The target was a growth inhibitor from the Terrabacteria group, possibly a single domain of it.

Target sequence: MSERPRRGDVFLAFLDPVIGCEQGGTRPVLIVQNDAGNKRSRTVIVAAITSKPKRGLPTHVPVPAVAGLREKSVVLLEQLKTIDKARLRAYIGHMGQSQMEKVDSALAVSLGIKGARDGFMLLTLCRKCHQAFCDSGDYLVYRSDFRQEEREPCTICNTRTGYDYKVVKR

Starting minibinder sequence: GNEAREAIRAMLQLGSEAFDIISDLEKDPEKRKSYEKQLIDEIMDILFRFGFVLGFSEEEEKEVLEKVKKFTPLALSIINKVLAAQ

Folding the sequences together gives this model.
């Protein structure tokens, strides 16, 4: 386990005590701190992960099965916390580069960072909503990860499923 | 806060229903493109402007609610035009 924790790692962490609507208990977390900080600091910045159903928000990112969780789970990028590394328990798995790009976009949304206004929006689009975006002619729409096999609930309709797309205004 | 997020969700739902109606009933490619563009431009304006905000100020909440209020008659007008052409 040399060089852990790394950005993109999923660990169990002990998050108590908490106040209000904060996520507590021993639960999975995603390491979102850069690796220079992960190496040098006694603390790490994490985002809470939950398997409970949540309303879709731009700050929520699905956790893929390859990240080592048994239940379908979501990272909550609005629930960031700086914790001491001693709070980290078992290593569970790691999120790949394409998923961490979604995390980066969600972090920018959560923290009010302007970069997303100049770039693209990540959307999950069912076949019909995808076609509407393509037909409009004002947006470039392309698969975020061509290897994605499982469909997710559409950001627009929330009733049909689709793939993740990068959407860029022409 | 919560009111603005619910308004955005309702707007997206209505937009999706309009897309379905356009897809099913409007066969003219130029009209489809025009109708979809009008709806998508408004949806994306809200998502790009407010997708970065976890909490809404009073001014931001008013702006979101105003845009959603304007979206509803736009979507219904398009739906009615598509239905009337049948």
């Amino acid at each position: 386990m040399s060089e852990r924790p790394r950005r993109g790692d999923v660990f169990l962490a002990f998050l108590d005590p908490v106040i209000g609507c904060e996520q507590g208990g021993t639960r999975p977390v995603l390491i979102v701190q850069n690796d220079a900080g992960n190496k040098r600091s006694r603390t790490v910045i994490v985002a809470a992960i939950t398997s409970k159903p949540k309303r879709g928000l731009p700050t929520h990112v699905p956790v893929p099965a390859v990240a080592g969780l048994r239940e379908k789970s979501v990272v909550l990028l609005e629930q960031l916390k700086t914790i001491d590394k001693a709070r980290l328990r078992a290593y569970i798995g790691h999120m790949g580069q394409s998923q961490m790009e979604k995390v980066d976009s969600a972090l920018a949304v959560s923290l009010g960072i302007k970069g997303a206004r100049d770039g693209f929006m990540l959307l999950t689009l069912c076949r019909k909503c995808h076609q509407a975006f393509c037909d409009s002619g004002d947006y470039l729409v392309y698969r975020s990860d061509f290897r994605q096999e499982e469909r997710e609930p559409c950001t627009i309709c929330n009733t049909r499923t689709g793939y993740d797309y990068k959407v860029v205004k022409r | 806060g919560n009111e603005a997020r619910e308004a955005i969700r309702a707007m997206l739902q209505l937009g999706s229903e309009a897309f379905d109606i356009i897809s099913d009933l409007e066969k003219d490619p130029e009209k489809r493109k025009s109708y979809e563009k009008q709806l998508i431009d408004e949806i994306m304006d809200i998502l790009f402007r407010f997708g970065f905000v976890l909490g809404f100020s009073e001014e931001e909440e008013k702006e979101v609610l105003e845009k959603v209020k304007k979206f509803t008659p736009l979507a219904l007008s398009i739906i009615n035009k598509v239905l009337a052409a049948q």

Every structure and outcome described here was predicted by computation, and none was measured.

The first variant made three swaps in the binder: L to V at position 12, R to V at position 32 and F to T at position 48. L12, in helix 1, had rested on target I156, while in helix 2, R32 had grazed target D135 and F48 had covered target M121. The variant ranked far worse than the start and was dropped. It could not be placed reliably on the target. Shrinking two hydrophobic contacts together may have been responsible, though no swap was isolated.

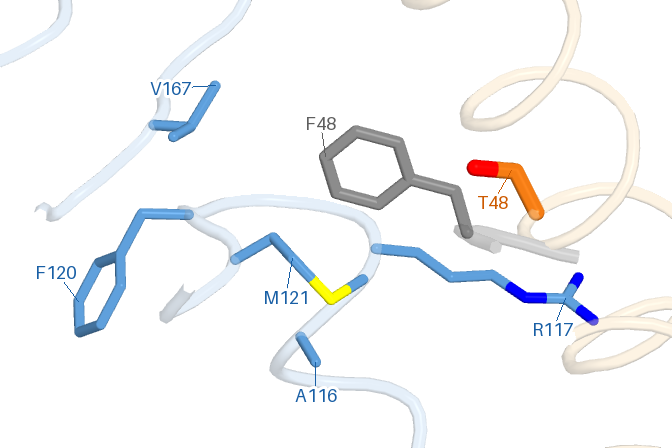
F to T at position 48, overlaid on the earlier pose near target F120 and M121, with the old side chain gray, the new one orange and target residues blue. The close-ups each come from a single predicted structure, whose polar contacts are dashed; the text follows the consensus of the predictions, so the two can differ.

The next variant changed D to M at position 41, in helix 2. The aspartate had hydrogen-bonded to target Y139 while lying near the like charge of target D138. The calculation disfavored this swap, and the start remained the best design so far. No dependable pose emerged, but the hydrogen bond was probably worth more than relief from the repulsion.

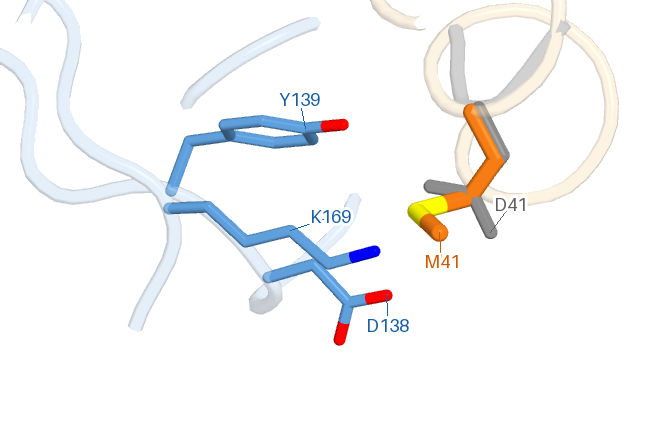
D to M at position 41, overlaid on the earlier pose beside target D138, Y139 and K169.

Helix 1 then took Q to V at position 13, D to T at position 20 and S to A at position 23. Q13 had brushed target I156 and C157, D20 had formed a salt bridge with target R160, and S23 had lacked a steady partner. The variant ranked about level with the start and was not kept. In a shifted pose, V13 met target R55, T20 hydrogen-bonded to target T159 and A23 just reached target K128. Binder R9 and L12 left the target's I156 loop for hydrogen bonds with R55, so gains may have offset losses.

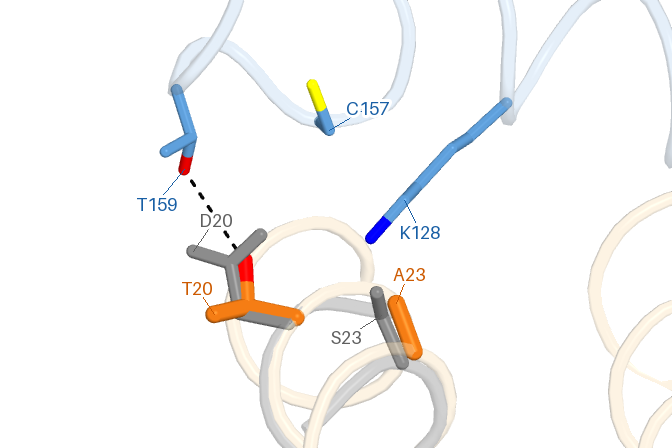
D to T at position 20 and S to A at position 23 near target K128, C157 and T159, with the old binder overlaid on the new pose.

Another variant paired I to T at position 40 with F to K at position 52. I40, in helix 2, had sat against target A132, F133 and Y139, and F52, in a loop, against target R117. The pair ranked better and became the best design so far. T40 retained contact with target F133, K52 lay on target V109, and binder F19 gained target C129. A smaller residue at 40 may have let the helices settle closer, but the loop swap could equally have contributed.

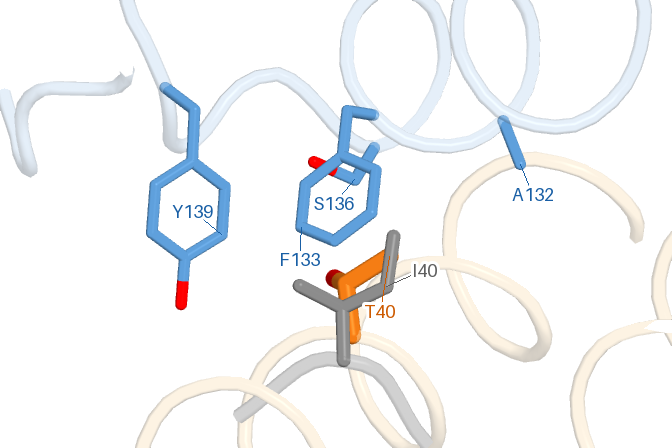
I to T at position 40 among target A132, F133, S136 and Y139.

Onto that design went D to R at position 24, I to A at position 43 and K to Q at position 52. D24 had made a salt bridge with target K128, I43 had lightly touched target F133 and I156, and K52 had leaned on target V109. The result was far inferior by the score and was set aside. Its placement was uncertain. An arginine facing a lysine was one plausible cause, and lost hydrophobic bulk at 43 another.

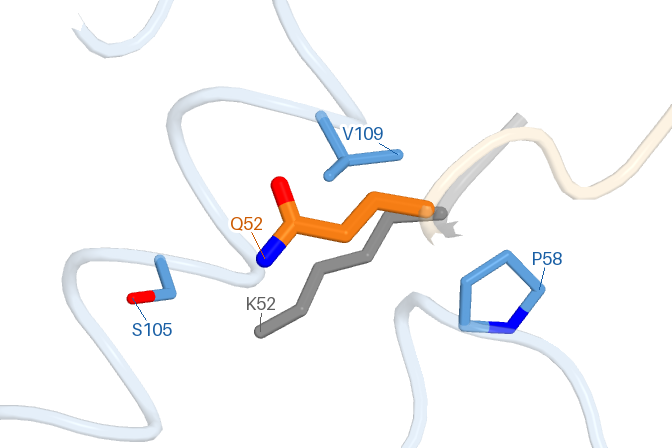
K to Q at position 52, overlaid on the earlier pose near target P58, S105 and V109.

The next swaps were R to A at position 9 and S to E at position 16, both in helix 1. R9 had hydrogen-bonded to the backbone of target T155 and I156 and lain along N158, while S16 had nestled against target I156 and C157. By the model, this variant was far less likely to bind than the best design so far. It had no convincing pose. An alanine side chain cannot donate hydrogen bonds, and glutamate probably crowded the target loop, so either swap could have hurt.

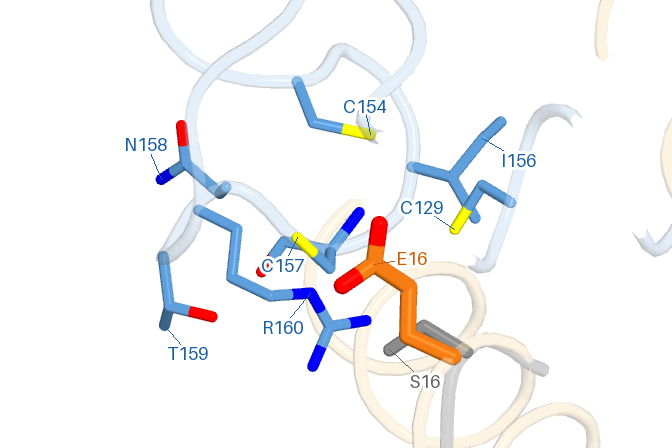
S to E at position 16, overlaid on the earlier pose beside target I156, C157 and R160.

A single swap followed, E to L at position 36 in helix 2. The glutamate had contacted target A132 and S136, with its charge close to target D135. The calculation strongly favored the leucine, which was carried forward. L36 packed against all three of those residues, binder F19 gained target F133, and binder T40 gained target S136. Leucine likely removed a repulsion between acids while giving this face of the target helix a nonpolar cover.

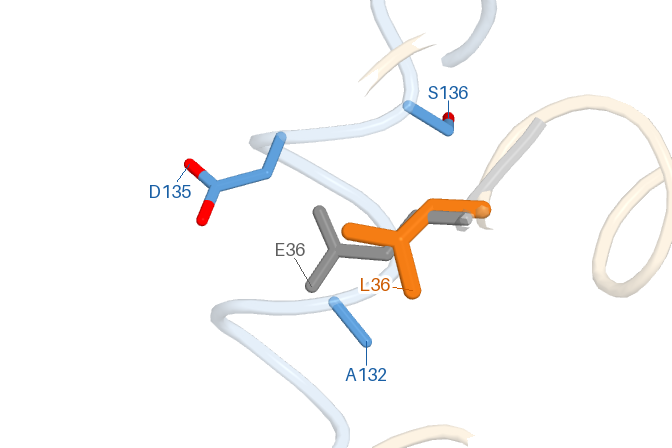
E to L at position 36 against target A132, D135 and S136.

Helix 2 next received T to K at position 40, D to Y at position 41 and L to V at position 47. T40 had touched target F133, S136 and Y139. D41 had bonded to target Y139 and formed a salt bridge with target K169, and L47 had skimmed target M121, L123 and I156. This variant ranked far worse than the best design so far. No trustworthy complex was predicted. A long, charged lysine probably suited the aromatic patch poorly, and removing the aspartate may have added to the cost.

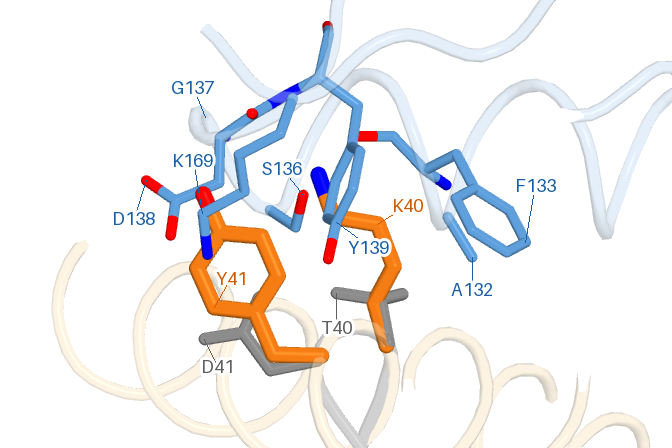
T to K at position 40 and D to Y at position 41, overlaid on the earlier pose near target F133, Y139 and K169.

In helix 1, Q to E at position 13 was combined with S to D at position 16. Both old residues had faced target I156 and C157, the glutamine loosely and the serine closely. The calculation heavily disfavored the pair, and neither was kept. The pose was unresolved, but pressing a carboxylate against those uncharged residues would probably have stripped away its water without compensation.

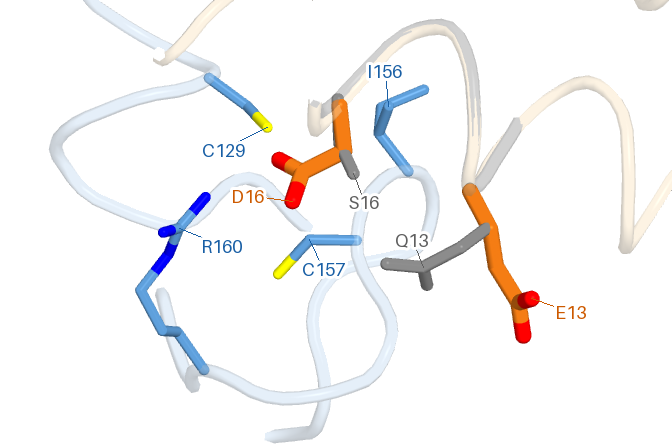
S to D at position 16 and Q to E at position 13, overlaid on the earlier pose by target I156 and C157.

The following variant carried S to A at position 16, K to R at position 33 and T to V at position 40. S16 had lain on target I156 and C157, K33 in helix 2 had grazed target D135, S136 and G137, and T40 had met target F133, S136 and Y139. It was superior by the score and became the best design so far. A16 and V40 kept the same partners, R33 settled on target G137, and binder D41 lost its salt bridge to target K169. Shedding two hydroxyls with little change in size plausibly suited these largely nonpolar sites, although no single swap could be credited.

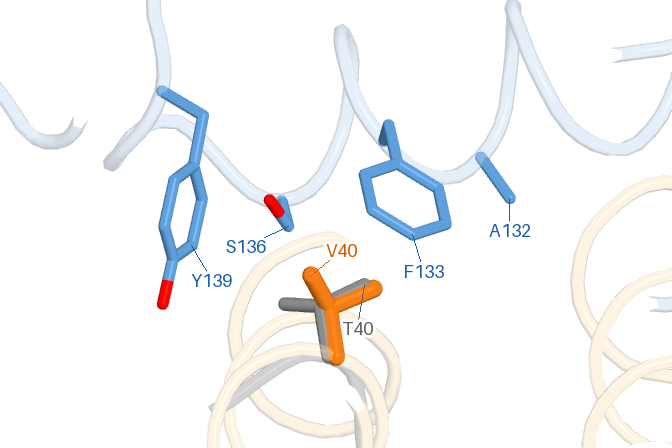
T to V at position 40 near target F133, S136 and Y139, with the old binder overlaid on the new pose.

Next came F to I at position 48, where the ring had rested on target M121. The ranking was essentially unchanged, and phenylalanine stayed. I48 only brushed M121, and binder L47 lost its packing on that same target residue. This edge of the interface apparently did not require an aromatic ring.

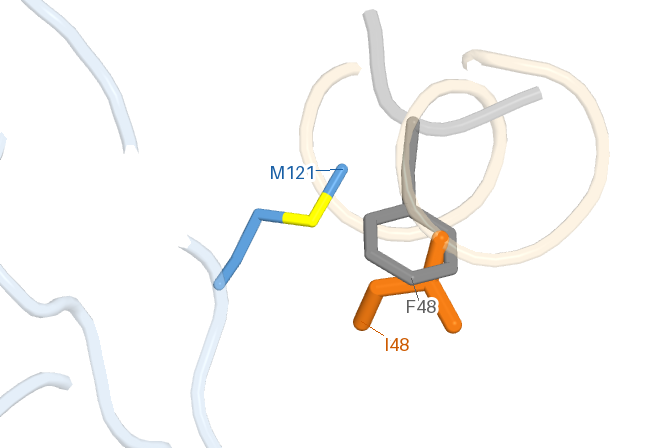
F to I at position 48 beside target M121.

Another lone swap was V to E at position 40, where valine had fitted against target F133, S136 and Y139. The model rated the variant far less likely to bind, so valine was retained. No reliable pose was found. The likely reason was the cost of burying a charge against the target's aromatic rings.

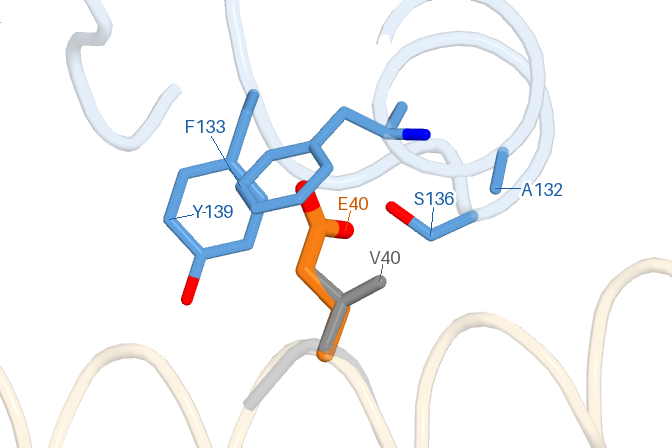
V to E at position 40, overlaid on the earlier pose among target F133, S136 and Y139.

A further variant joined A to I at position 16, D to K at position 41 and F to I at position 48. A16 had contacted target I156 and C157, D41 had bonded to target Y139 near D138, and F48 had lain on target M121. It ranked far worse than the best design so far and had no well-defined placement. Since the swap at 48 had been neutral alone, suspicion fell on the bulk at 16 and the missing aspartate at 41.

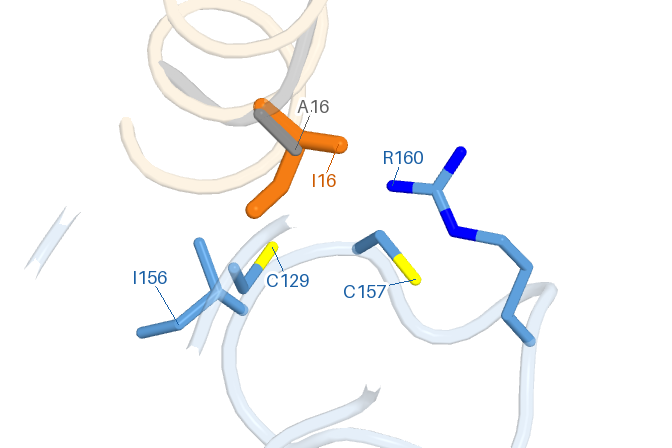
A to I at position 16, overlaid on the earlier pose near target C129, I156 and C157.

The swap V to F at position 40 again replaced the valine that touched target F133, S136 and Y139. It was far inferior by the score and was discarded. The ring packed on target A132, F133 and Y139, but binder F19 lost target C129 and F133 and moved onto I156. New contacts from binder R33 to target S136 and binder D41 to target K169 did not compensate. The large ring seemingly competed with F19 for space, so being hydrophobic was not enough here.

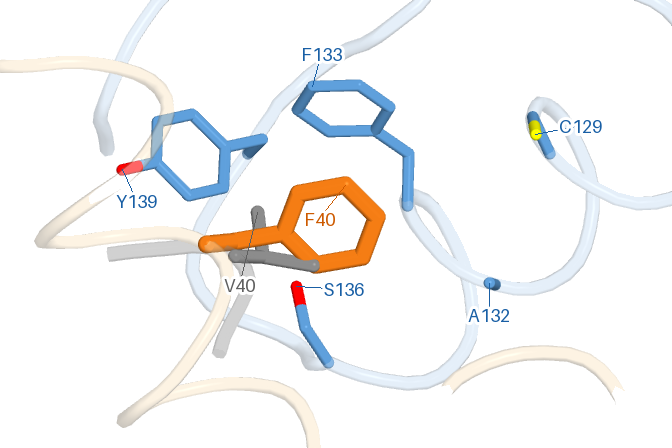
V to F at position 40 among target C129, A132, F133 and Y139.

Then A to G at position 16 was tried with R to K at position 32. A16 had sat on target I156 and C157, and R32 had been in marginal contact with target D135. The calculation showed no real preference, and the best design so far stood. G16 lightly touched target C129, I156 and C157, and K32 still grazed D135. Binder Q13 gained a hydrogen bond to the backbone of target C157, and binder F19 and F48 reached target I156 and F120 respectively, while binder L47 left target M121. The added contacts may have balanced the lost packing.

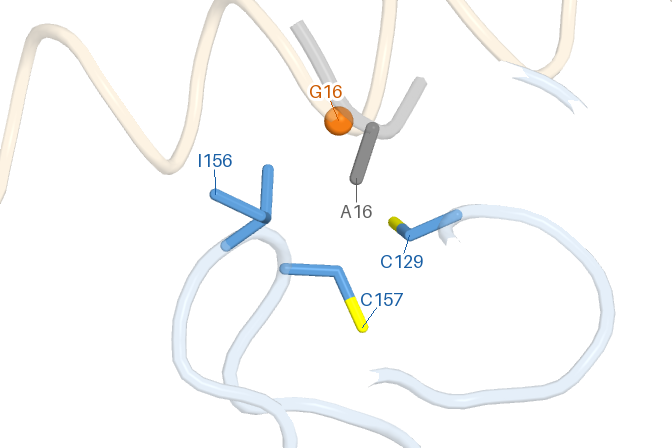
A to G at position 16 beside target C129, I156 and C157.

Another pair was A to L at position 16 and L to I at position 36. The alanine had abutted target I156 and C157, and the leucine target A132, D135 and S136. The calculation strongly disfavored this variant against the best design so far, and gave it no credible pose. Crowding at 16 would match the other large residues tried there, so isoleucine at 36 could not be judged separately.

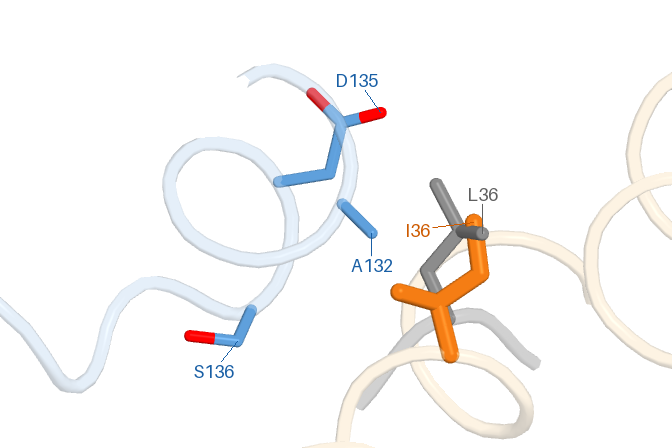
L to I at position 36 near target A132, D135 and S136.

Spanning both helices, the next variant made R to M at position 9, D to K at position 20 and F to R at position 48. R9 had held the backbone of target T155 and I156, D20 had paired with target R160, and F48 had covered target M121. It ranked worse and was not adopted. M9 made only slight contact with target N158, K20 lay against target K128, and R48 stayed on M121. Binder I43 gained target I156 and binder K52 bonded to target S105, but the polar links lost from helix 1 probably mattered more.

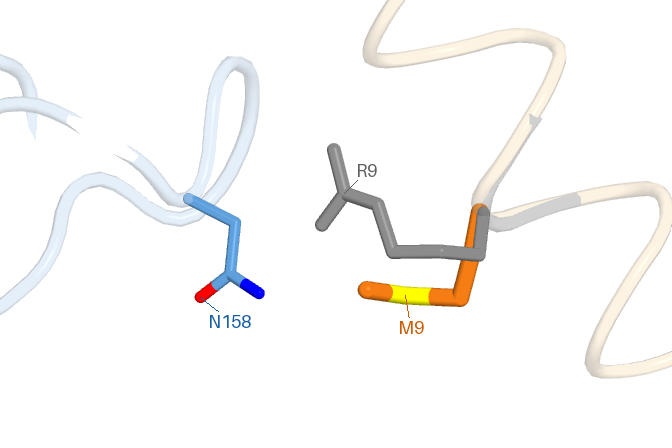
R to M at position 9 near target N158, with the old binder overlaid on the new pose.

A variant also combined Q to L at position 13, L to R at position 36 and D to H at position 41. Q13 had skimmed target I156 and C157, L36 had covered target A132, D135 and S136, and D41 had hydrogen-bonded to target Y139. By the model, it was far less likely to bind than the best design so far. L13 packed on target C157 and R36 formed a salt bridge with target D135, but H41 only grazed Y139 and binder L47 lost target M121. The new bridge apparently could not replace the leucine's packing and the aspartate's hydrogen bond.

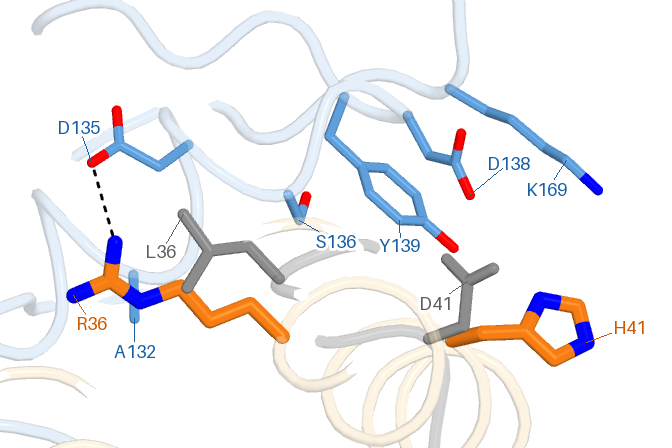
L to R at position 36 and D to H at position 41 near target D135, S136, D138 and Y139.

The best design overall was the tenth variant, which ranked far better than the start and had a confidently predicted interface. Its net swaps were S to A at position 16, K to R at position 33, E to L at position 36, I to V at position 40 and F to K at position 52.

Final sequence: GNEAREAIRAMLQLGAEAFDIISDLEKDPEKRRSYLKQLVDEIMDILFRFGKVLGFSEEEEKEVLEKVKKFTPLALSIINKVLAAQ

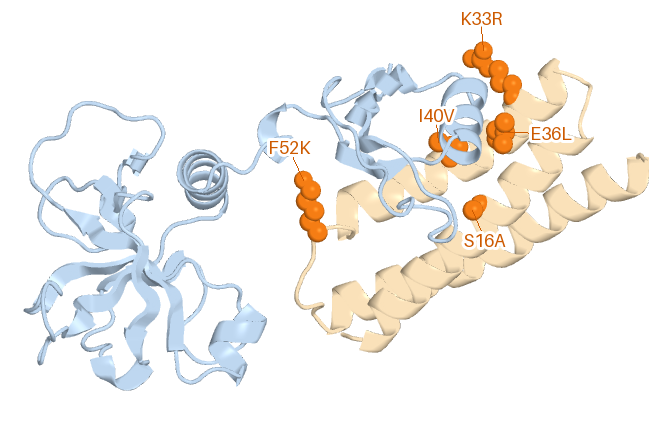
The whole final complex, with the target pale blue, the binder pale orange and the side chains that differ from the start as orange spheres.

The predictions favored a binder with closely fitted nonpolar side chains on the target's C129 to S136 helix and its I156 loop. The clearest preferences were leucine over glutamate at binder position 36 and a compact, uncharged residue such as valine at 40. Position 16 did best with alanine or glycine, though it was never changed alone. Binder L12, F19 and M44 completed the modelled hydrophobic surface without being tested individually, and position 48 accepted phenylalanine or isoleucine.

Around that core, the favored design kept binder D41 hydrogen-bonded to target Y139, despite the nearby D138. It also kept binder R9 on the target loop's backbone, and salt bridges from binder D20 and K37 to target R160 and D138. Evidence for these three was thinner: R9 changed only alongside other swaps, D20 was replaced once without net cost, and K37 was never varied. The predictions argued against a charge or a large ring at 40, bulky or acidic residues at 16, and giving up the aspartate at 41.